Mutating an antibody Fv against a Flavobacteriaceae peptidylprolyl isomerase

The target is a peptidylprolyl isomerase from Flavobacteriaceae, possibly a single domain of it: MKKIITLCVFAFALVLGTQTMNGQTMVEINQAAFTKTQELKKIIKFDAETEEEVYLVYQAYESKMYNVNQSIANGDVISDEDKQKVESMLFKRFKKIFTEEQYELYLTTNNSISDDQ

The starting Fv, numbered sequentially along its heavy (H:) and light (L:) chains, is: VH: DVQLQESGPSLVKPSQTLSLTCSVTGDSVTDDYWSWIRKFPGNRLEYMGFVNDVGFTKYNPSLKSRISITRDTSKNQYYLDLNSVTTEDTATYYCANYFGYYWGQGTLVTVSA VL: DIVLTQSPATLSVTPGNSVSLSCRASQSVDTILHWYQQKSHESPRLLIKYASKLESGIPSRFSGSGSGTDFTLSINSVETEDFGMYFCQQRYRGIATFGGGTKLEIK

Folding the sequences together gives this model.
């Protein structure tokens, strides 16, 4: 988890955002991930194994977004490339997790994909 | 043995609302995403929008001030309402599931005075 | 909106010959590109899904290829039942869109 990727991202731009995550912050991240998973489950029908994988994807996403938001709040500049990398992670991981039909439903119903009209 | 059947008027006057029903048999309306597509004279197809199993809708932006797609799970039906029609809305209207596996036979709706 | 441009608009062919139909997208649609056949007075029928996957019950003389912006539907040894309209459809981004169609007719 905290290998080369953690060193590259947090050593450069997100130092303050990676200092610590207390137990309350972890609870909030897990709750956001669970909420997003349950909302997605209402739109895309998937089994319990897929649901667990979706939760893990959202947990990783929420953790990364927490660190991004902390860096912005502390006055750091986050590059557009780094933001795009975090956002693109959802599509790449869900494409591997979902069937083609489930992934297509994800694309068409998720307004946070950005290029939707 | 999923079957879709469009029903509604074949003639509508300009400025009125075009209302169509799609009846679904052999599947539940709550188990799929349900679409309306229309084919204009000259063989141009236009995707109008869909409704899903929790009532989420997405509409063609060119229609979004005029279109409504709704469903009634107790009747296993879904509906198209298109407001303020003009002669340019004359087309054959199809109901279909989102993925295009199942289509109704189509119903021609003519908009004329 | 993503514009799909189909060419040619009309394709005349003698049964037994093979043909290819083109669909080009104004921007990438990945592989979320589907092909439909519509014969006169019939509803559209799904032939190829996700660029290259043959739908159940469709004859193997139909095949699809491509990704991104350039897609091809191929019919090996056209039969008399294949004449009609062919449409591509994308469902990758925004609202779904169809191409303008290719009419396949007897030469």
């Amino acid at each position: 988890m905290k290998k080369i990727i953690t060193l590259c991202v947090f050593a450069f731009a997100l130092v303050l955002g990676t200092q610590t995550m207390n137990g309350q912050t972890m609870v909030e991240i897990n709750q956001a991930a669970f909420t997003k998973t349950q909302e997605l489950k209402k739109i895309i029908k998937f089994d319990a194994e897929t649901e667990e994988e979706v939760y893990l994807v959202y947990q990783a996403y929420e953790s990364k977004m927490y660190n991004v938001n902390q860096s912005i709040a502390n006055g750091d500049v986050i590059s557009d490339e780094d933001k795009q990398k975090v956002e693109s992670m959802l599509f790449k991981r869900f494409k591997k997790i979902f069937t083609e039909e489930q992934y297509e439903l994800y694309l068409t119903t998720n307004n946070s994909i950005s290029d939707d009209q | 043995d999923v079957q879709l059947q469009e029903s509604g008027p074949s003639l509508v006057k300009p400025s009125q609302t075009l209302s169509l029903t799609c009846s679904v048999t052999g599947d539940s309306v709550t188990d799929d995403y349900w679409s309306w597509i229309r084919k204009f004279p000259g063989n141009r197809l236009e995707y109008m929008g869909f409704v899903n199993d929790v009532g989420f809708t997405k509409y063609n932006p060119s229609l979004k001030s005029r279109i409504s797609i709704t469903r009634d799970t107790s009747k296993n039906q879904y509906y198209l309402d298109l407001n303020s029609v003009t002669t340019e809305d004359t087309a054959t209207y199809y109901c279909a599931n989102y993925f295009g596996y199942y289509w109704g036979q189509g119903t021609l709706v003519t908009v004329s005075a | 909106d993503i514009v799909l441009t189909q060419s040619p608009a009309t394709l005349s062919v003698t049964p037994g010959n093979s043909v290819s139909l083109s669909c080009r997208a104004s921007q990438s649609v990945d592989t979320i590109l589907h092909w439909y056949q519509q014969k006169s007075h019939e509803s559209p029928r799904l032939l190829i899904k996700y660029a290259s996957k043959l739908e159940s019950g469709i004859p193997s003389r139909f095949s699809g290829s491509g990704s991104g912006t350039d897609f091809t539907l191929s019919i090996n040894s056209v039969e008399t039942e294949d004449f009609g309209m062919y449409f591509c459809q994308q469902r990758y981004r925004g609202i779904a869109t169809f191409g303008g169609g290719t009419k396949l007719e007897i030469k």

All structures and effects on binding are computer predictions, not measurements.

1. H:Phe56 rests against target Thr109, H:Lys58 grazes target Thr108, and L:Glu55 has no stable contact. What follows from mutating H:Phe56 to Arg, H:Lys58 to Thr and L:Glu55 to His? Predicted affinity decreases, so the starting design remains the running best. The variant has no reliable pose, leaving no contacts to explain the loss.

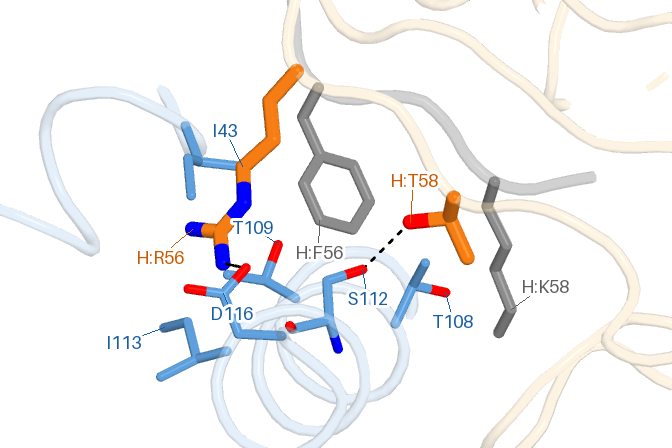
H:Phe56 to Arg and H:Lys58 to Thr near target Thr108 and Thr109, with old side chains gray, new ones orange and target residues blue. Throughout, dashed lines are the polar contacts of just the one model drawn; the description keeps to bonds found in a majority of the models.

2. L:Arg91 forms a salt bridge with target Glu104, while L:Tyr92 and H:Phe56 lie against target Leu107 and Thr109, respectively. How does the Fv fare with H:Phe56 to Trp, L:Arg91 to Trp and L:Tyr92 to Met? The modelled interface deteriorates, and the variant is dropped. Its placement is uncertain, but putting a bulky neutral ring where a positive charge met the glutamate may contribute.

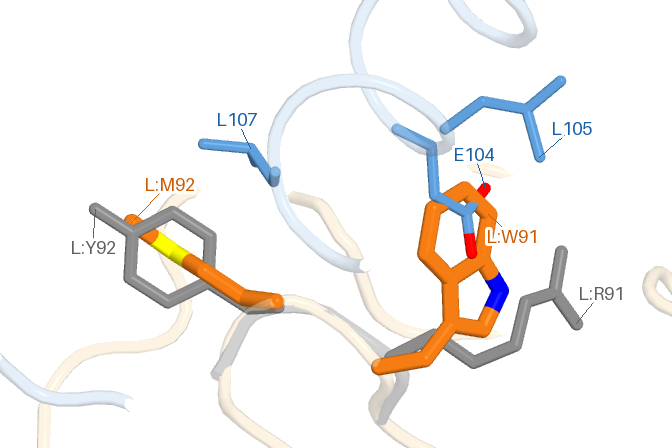
L:Arg91 to Trp and L:Tyr92 to Met, overlaid on the earlier pose, with target Glu104, Leu105 and Leu107.

3. H:Tyr98, in CDR-H3, covers Glu104, Leu105 and Thr108 on a target helix. What does H:Tyr98 to Lys do alone? It decreases predicted affinity and is not kept. No dependable pose emerges. A broad ring probably suits this helical surface better than a flexible charged chain, even with a glutamate nearby.

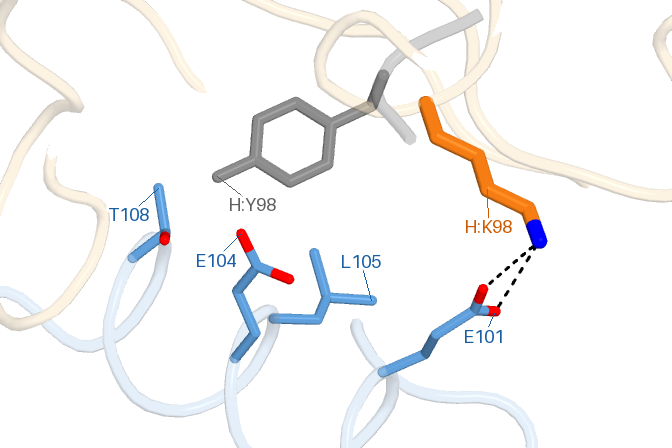
H:Tyr98 to Lys with target Glu104, Leu105 and Thr108.

4. H:Tyr33 hydrogen-bonds to the target Ile43 backbone and touches target Leu105 and Thr109. H:Asn52 brushes target Ile43, and H:Phe99 meets target Glu101, Glu104 and Leu105. What comes of H:Tyr33 to Phe, H:Asn52 to Gly and H:Phe99 to Tyr? Predicted affinity is about the same, and the running best stands. H:Phe33 keeps only target Leu105, H:Gly52 has no stable contact, and H:Tyr99 bonds to the target Glu101 backbone. That bond and added light-chain packing may offset the losses.

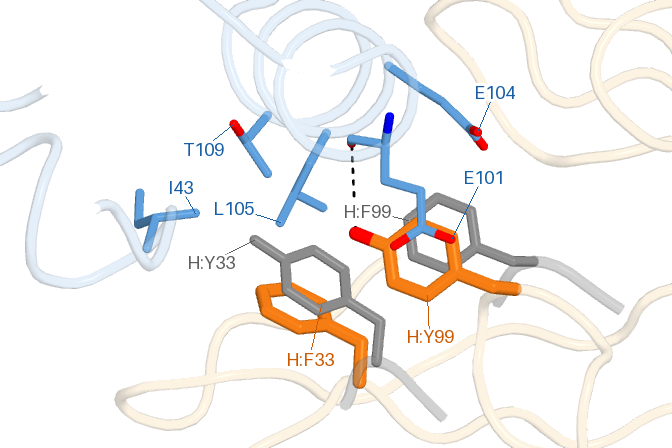
H:Phe99 to Tyr and H:Tyr33 to Phe with target Ile43, Glu101 and Leu105.

5. H:Tyr33 links target Ile43 and Leu105, H:Asp53 pairs with target Lys45, and L:Gly94 has no steady partner. What is the effect of H:Tyr33 to Gly, H:Asp53 to Leu and L:Gly94 to Leu? The modelled interface deteriorates, so none is retained. Losing the H:Tyr33 ring is a plausible cause, though there is no trustworthy pose to check.

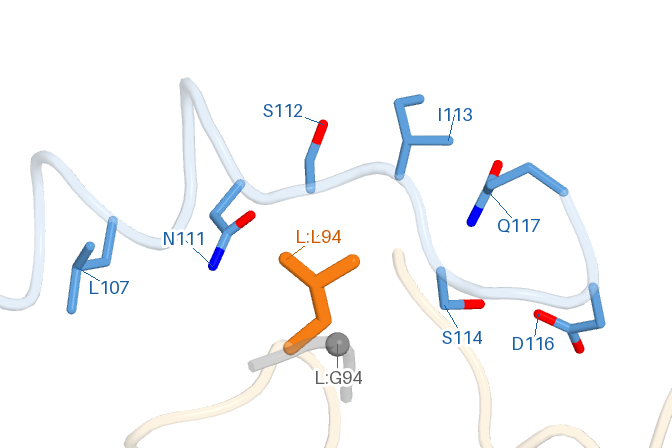
L:Gly94 to Leu with target Leu107, Asn111 and Ser112.

6. H:Asp53, in CDR-H2, makes a salt bridge to Lys45 in a target loop. What happens with H:Asp53 to Asn? Predicted affinity increases greatly, and this variant becomes the running best. H:Asn53 hydrogen-bonds to the target Lys42 backbone and sits against target Ile43. Elsewhere, H:Tyr98 gains a bond to target Glu104, and H:Phe56 leaves target Thr109. Unlike a carboxylate, an amide can donate a hydrogen bond to a backbone carbonyl, which likely suits this helix end.

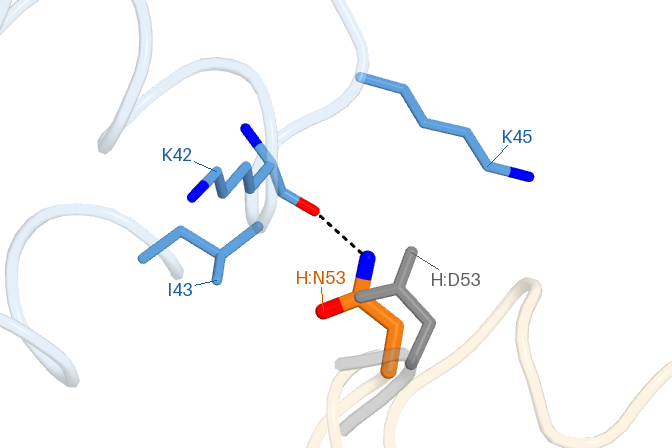
H:Asp53 to Asn with target Lys42, Ile43 and Lys45.

7. In the running best, H:Asp31 pairs with target Lys45, H:Tyr33 contacts target Ile43 and Leu105, and H:Phe99 contacts target Glu101 and Leu105. Where do H:Asp31 to Ser, H:Tyr33 to Leu and H:Phe99 to Leu lead? Predicted affinity decreases, and the variant is set aside. Both leucines still reach target Leu105, but the salt bridge and the bond to the target Ile43 backbone vanish, and H:Tyr98 loses part of its hold. Aliphatic packing apparently cannot make up the difference.

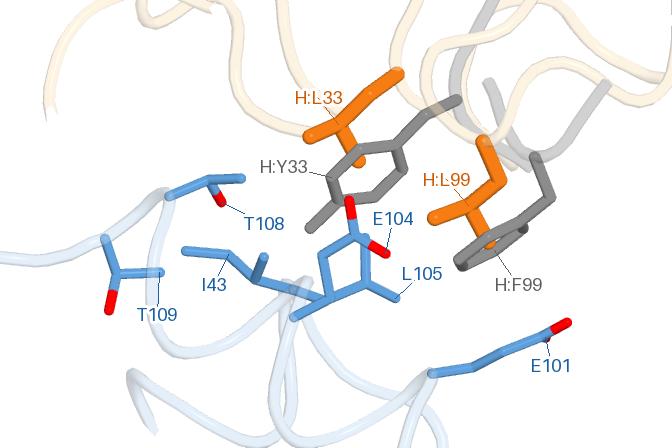
H:Phe99 to Leu and H:Tyr33 to Leu with target Ile43, Glu101 and Leu105.

8. H:Asn52 only skims target Ile43, whereas L:Asp30 and L:Lys53 form salt bridges with target Lys95 and Glu100, respectively. What results from H:Asn52 to Met, L:Asp30 to Ser and L:Lys53 to Asn? The modelled interface deteriorates sharply, leaving the running best unchanged. Both bridges disappear, although L:Asn53 hydrogen-bonds to target Glu100. H:Met52 settles against target Ile43 and Thr109, while H:Asn53 loses its packing on that isoleucine. Lost charge pairs, crowding in CDR-H2, or both could be responsible.

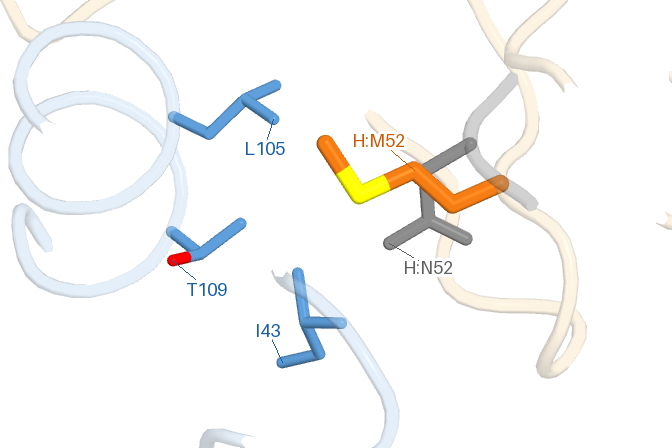
H:Asn52 to Met with target Ile43, Leu105 and Thr109.

9. H:Asp31 engages target Lys45, H:Tyr33 bonds to target Ile43, and H:Phe99 lies on target Glu101 and Leu105. How do H:Asp31 to His, H:Tyr33 to Thr and H:Phe99 to His compare? They decrease predicted affinity and are discarded. The pose shifts, and H:His99 bonds to the target Glu101 backbone, but H:His31 has no partner and H:Thr33 hardly reaches target Leu105. H:Tyr98 also loses target Glu104 and Leu105. Thinner packing and the missing salt bridge probably outweigh the new bonds.

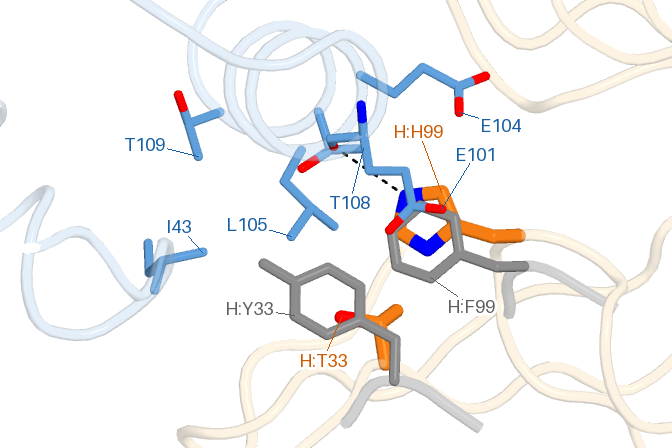
H:Phe99 to His and H:Tyr33 to Thr with target Glu101, Glu104 and Leu105.

10. H:Asp31 pairs with target Lys45 and L:Asp30 with target Lys95, while H:Lys58 bonds to the target Thr108 backbone. What do H:Asp31 to Trp, H:Lys58 to Leu and L:Asp30 to Tyr bring? A large decrease in predicted affinity rules the variant out. It cannot be placed with confidence, but the new side chains lack the charges needed for those salt bridges, which may explain the drop.

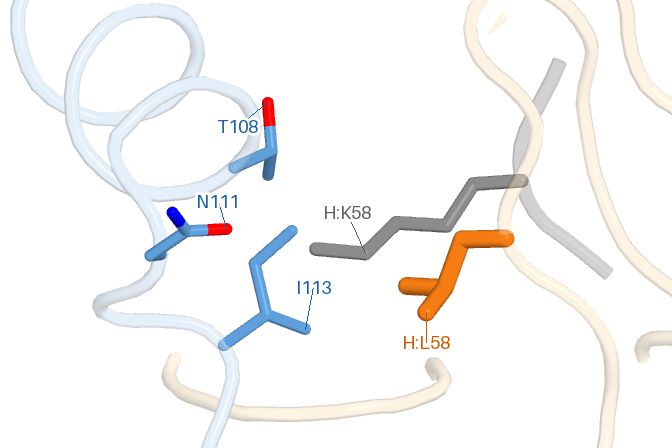
H:Lys58 to Leu with target Thr108, Asn111 and Ile113.

11. H:Phe99 touches target Glu101 and Leu105, H:Tyr101 hydrogen-bonds to target Glu101, and L:Ile32 leans on target Glu104. What is the result of H:Phe99 to Pro, H:Tyr101 to Trp and L:Ile32 to Val? The modelled interface deteriorates severely, and the running best stays. With no credible pose, the cause is conjecture: proline may distort CDR-H3, tryptophan lacks the bonding hydroxyl, and valine has less reach.

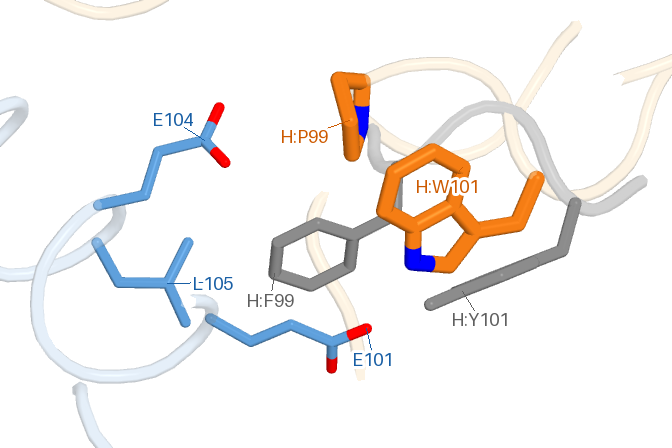
H:Phe99 to Pro and H:Tyr101 to Trp, overlaid on the earlier pose, with target Glu101, Glu104 and Leu105.

12. H:Tyr33, in CDR-H1, bonds to the target Ile43 backbone and rests on target Leu105. What does H:Tyr33 to Phe do by itself? Predicted affinity holds roughly level, so tyrosine stays. The hydrogen bond is gone, but H:Phe33 nestles among target Ile43, Leu105 and Thr108. This suggests that the hydroxyl is dispensable as long as the ring remains.

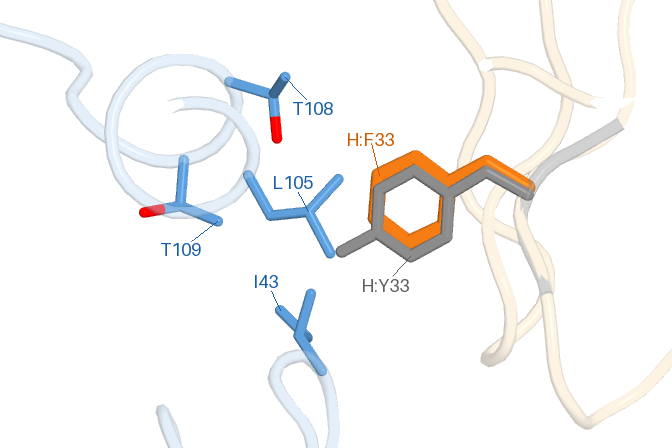
H:Tyr33 to Phe with target Ile43, Leu105 and Thr108.

13. H:Tyr33 contacts target Ile43 and Leu105, H:Tyr98 bonds to target Glu104 while covering the helix, and L:Gly94 grazes target Thr108. What follows H:Tyr33 to Leu, H:Tyr98 to Phe and L:Gly94 to Ala? The modelled interface deteriorates, and the mutations are left behind. In a shifted pose, H:Leu33 and H:Phe98 preserve the packing but lose the hydrogen bonds, and L:Ala94 brushes target Ser112. Since the H:Tyr33 hydroxyl appears expendable, likelier causes are the loss of its ring, the loss of the H:Tyr98 hydroxyl, or the added methyl of L:Ala94.

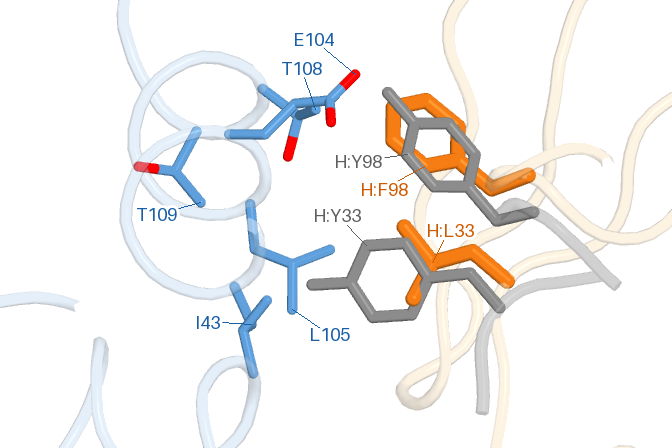
H:Tyr98 to Phe and H:Tyr33 to Leu with target Ile43, Glu104 and Leu105.

14. H:Val54 sits against target Lys42 and Ile43, L:Arg91 forms a salt bridge with target Glu104, and L:Arg93 has no lasting contact. What happens with H:Val54 to Ile, L:Arg91 to Lys and L:Arg93 to Lys? The modelled interface improves, making this the running best. H:Ile54 keeps the same partners, L:Lys91 touches target Glu104 without the bridge, and L:Lys93 reaches target Ser112. H:Lys58 gains a bond to the target Asn110 backbone, and H:Phe99 and L:Ile32 add packing, though H:Tyr98 loses its bond to target Glu104. A closer overall fit may be the reason, but no single mutation can be credited.

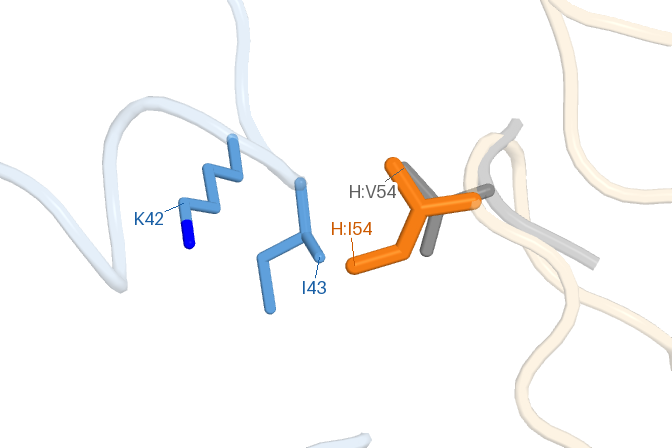
H:Val54 to Ile with target Lys42 and Ile43.

15. H:Asp32, in CDR-H1, makes no stable contact with the target. What is the effect of H:Asp32 to Asn? Predicted affinity is essentially unchanged, and the mutation is not adopted. H:Asn32 finds no partner either, which probably explains the tolerance, although H:Lys58 loses its bond to target Asn110.

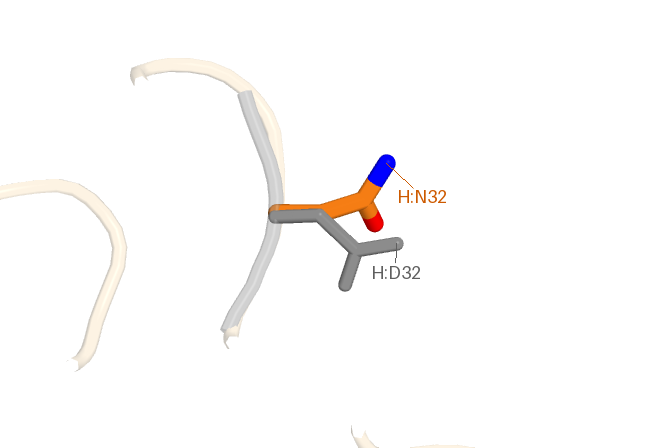
H:Asp32 to Asn, with no target residue near enough to draw.

16. H:Phe99 lies across target Glu101, Glu104 and Leu105. L:Tyr50 covers target Glu100, Glu101 and Glu104, bonding to the last, and L:Gly94 has no steady partner. What comes of H:Phe99 to Leu, L:Tyr50 to Ser and L:Gly94 to Asp? Predicted affinity decreases steeply, and the variant is rejected. The pose moves, with H:Leu99 keeping its partners, L:Ser50 bonding only to target Glu100, and L:Asp94 unengaged. L:Ile32 also slips off target Glu104. Losing the tyrosine's broad coverage is a likely cause, though it is not tested alone.

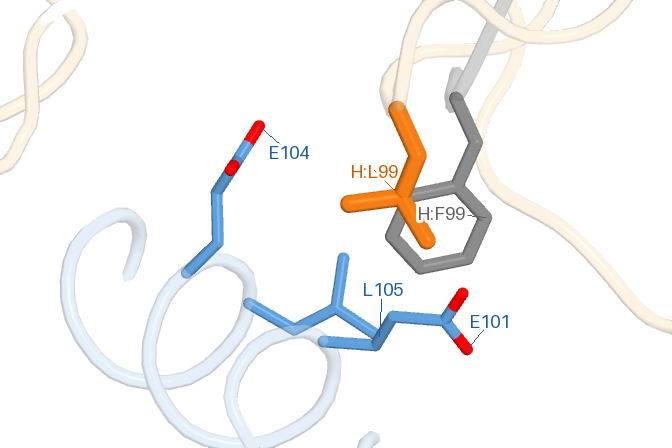
H:Phe99 to Leu with target Glu101, Glu104 and Leu105.

The best design overall carries H:Asp53 to Asn, H:Val54 to Ile, L:Arg91 to Lys and L:Arg93 to Lys. Its predicted affinity is far above that of the start, and its interface is modelled with moderate confidence.

Its sequence is: VH: DVQLQESGPSLVKPSQTLSLTCSVTGDSVTDDYWSWIRKFPGNRLEYMGFVNNIGFTKYNPSLKSRISITRDTSKNQYYLDLNSVTTEDTATYYCANYFGYYWGQGTLVTVSA VL: DIVLTQSPATLSVTPGNSVSLSCRASQSVDTILHWYQQKSHESPRLLIKYASKLESGIPSRFSGSGSGTDFTLSINSVETEDFGMYFCQQKYKGIATFGGGTKLEIK

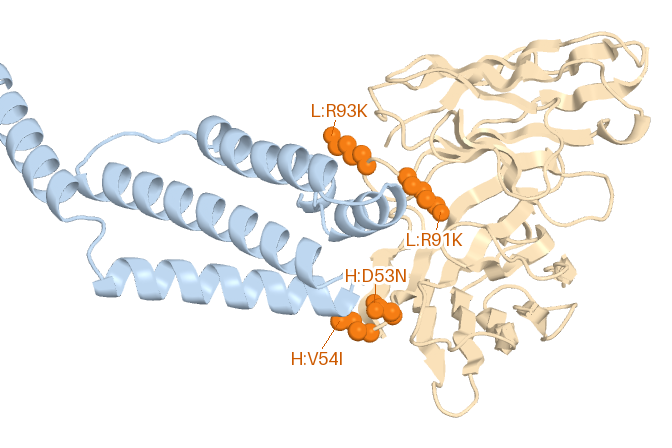
The final complex, with the target pale blue, the binder pale orange and side chains that differ from the start as orange spheres.

The predictions favor a binder that lays aromatic side chains along the target helix from Glu100 to Thr108, using H:Tyr33, H:Phe50, H:Tyr98, H:Phe99, H:Tyr101 and L:Tyr50. Phe serves about as well as Tyr at H:33. Beside target Lys42 and Ile43, they favor a neutral amide at H:53, the clearest single gain, with an aliphatic neighbor at H:54. Around this core, the best design pairs H:Asp31 with target Lys45, L:Asp30 with target Lys95 and L:Lys53 with target Glu100, and keeps positive side chains at H:58, L:91 and L:93.

The predictions argue against Lys at H:98 and a return to Asp at H:53. Less directly, since the evidence comes from combined mutations, they disfavor non-aromatic residues at H:33, H:99 or L:50 and removal of the remaining salt bridges.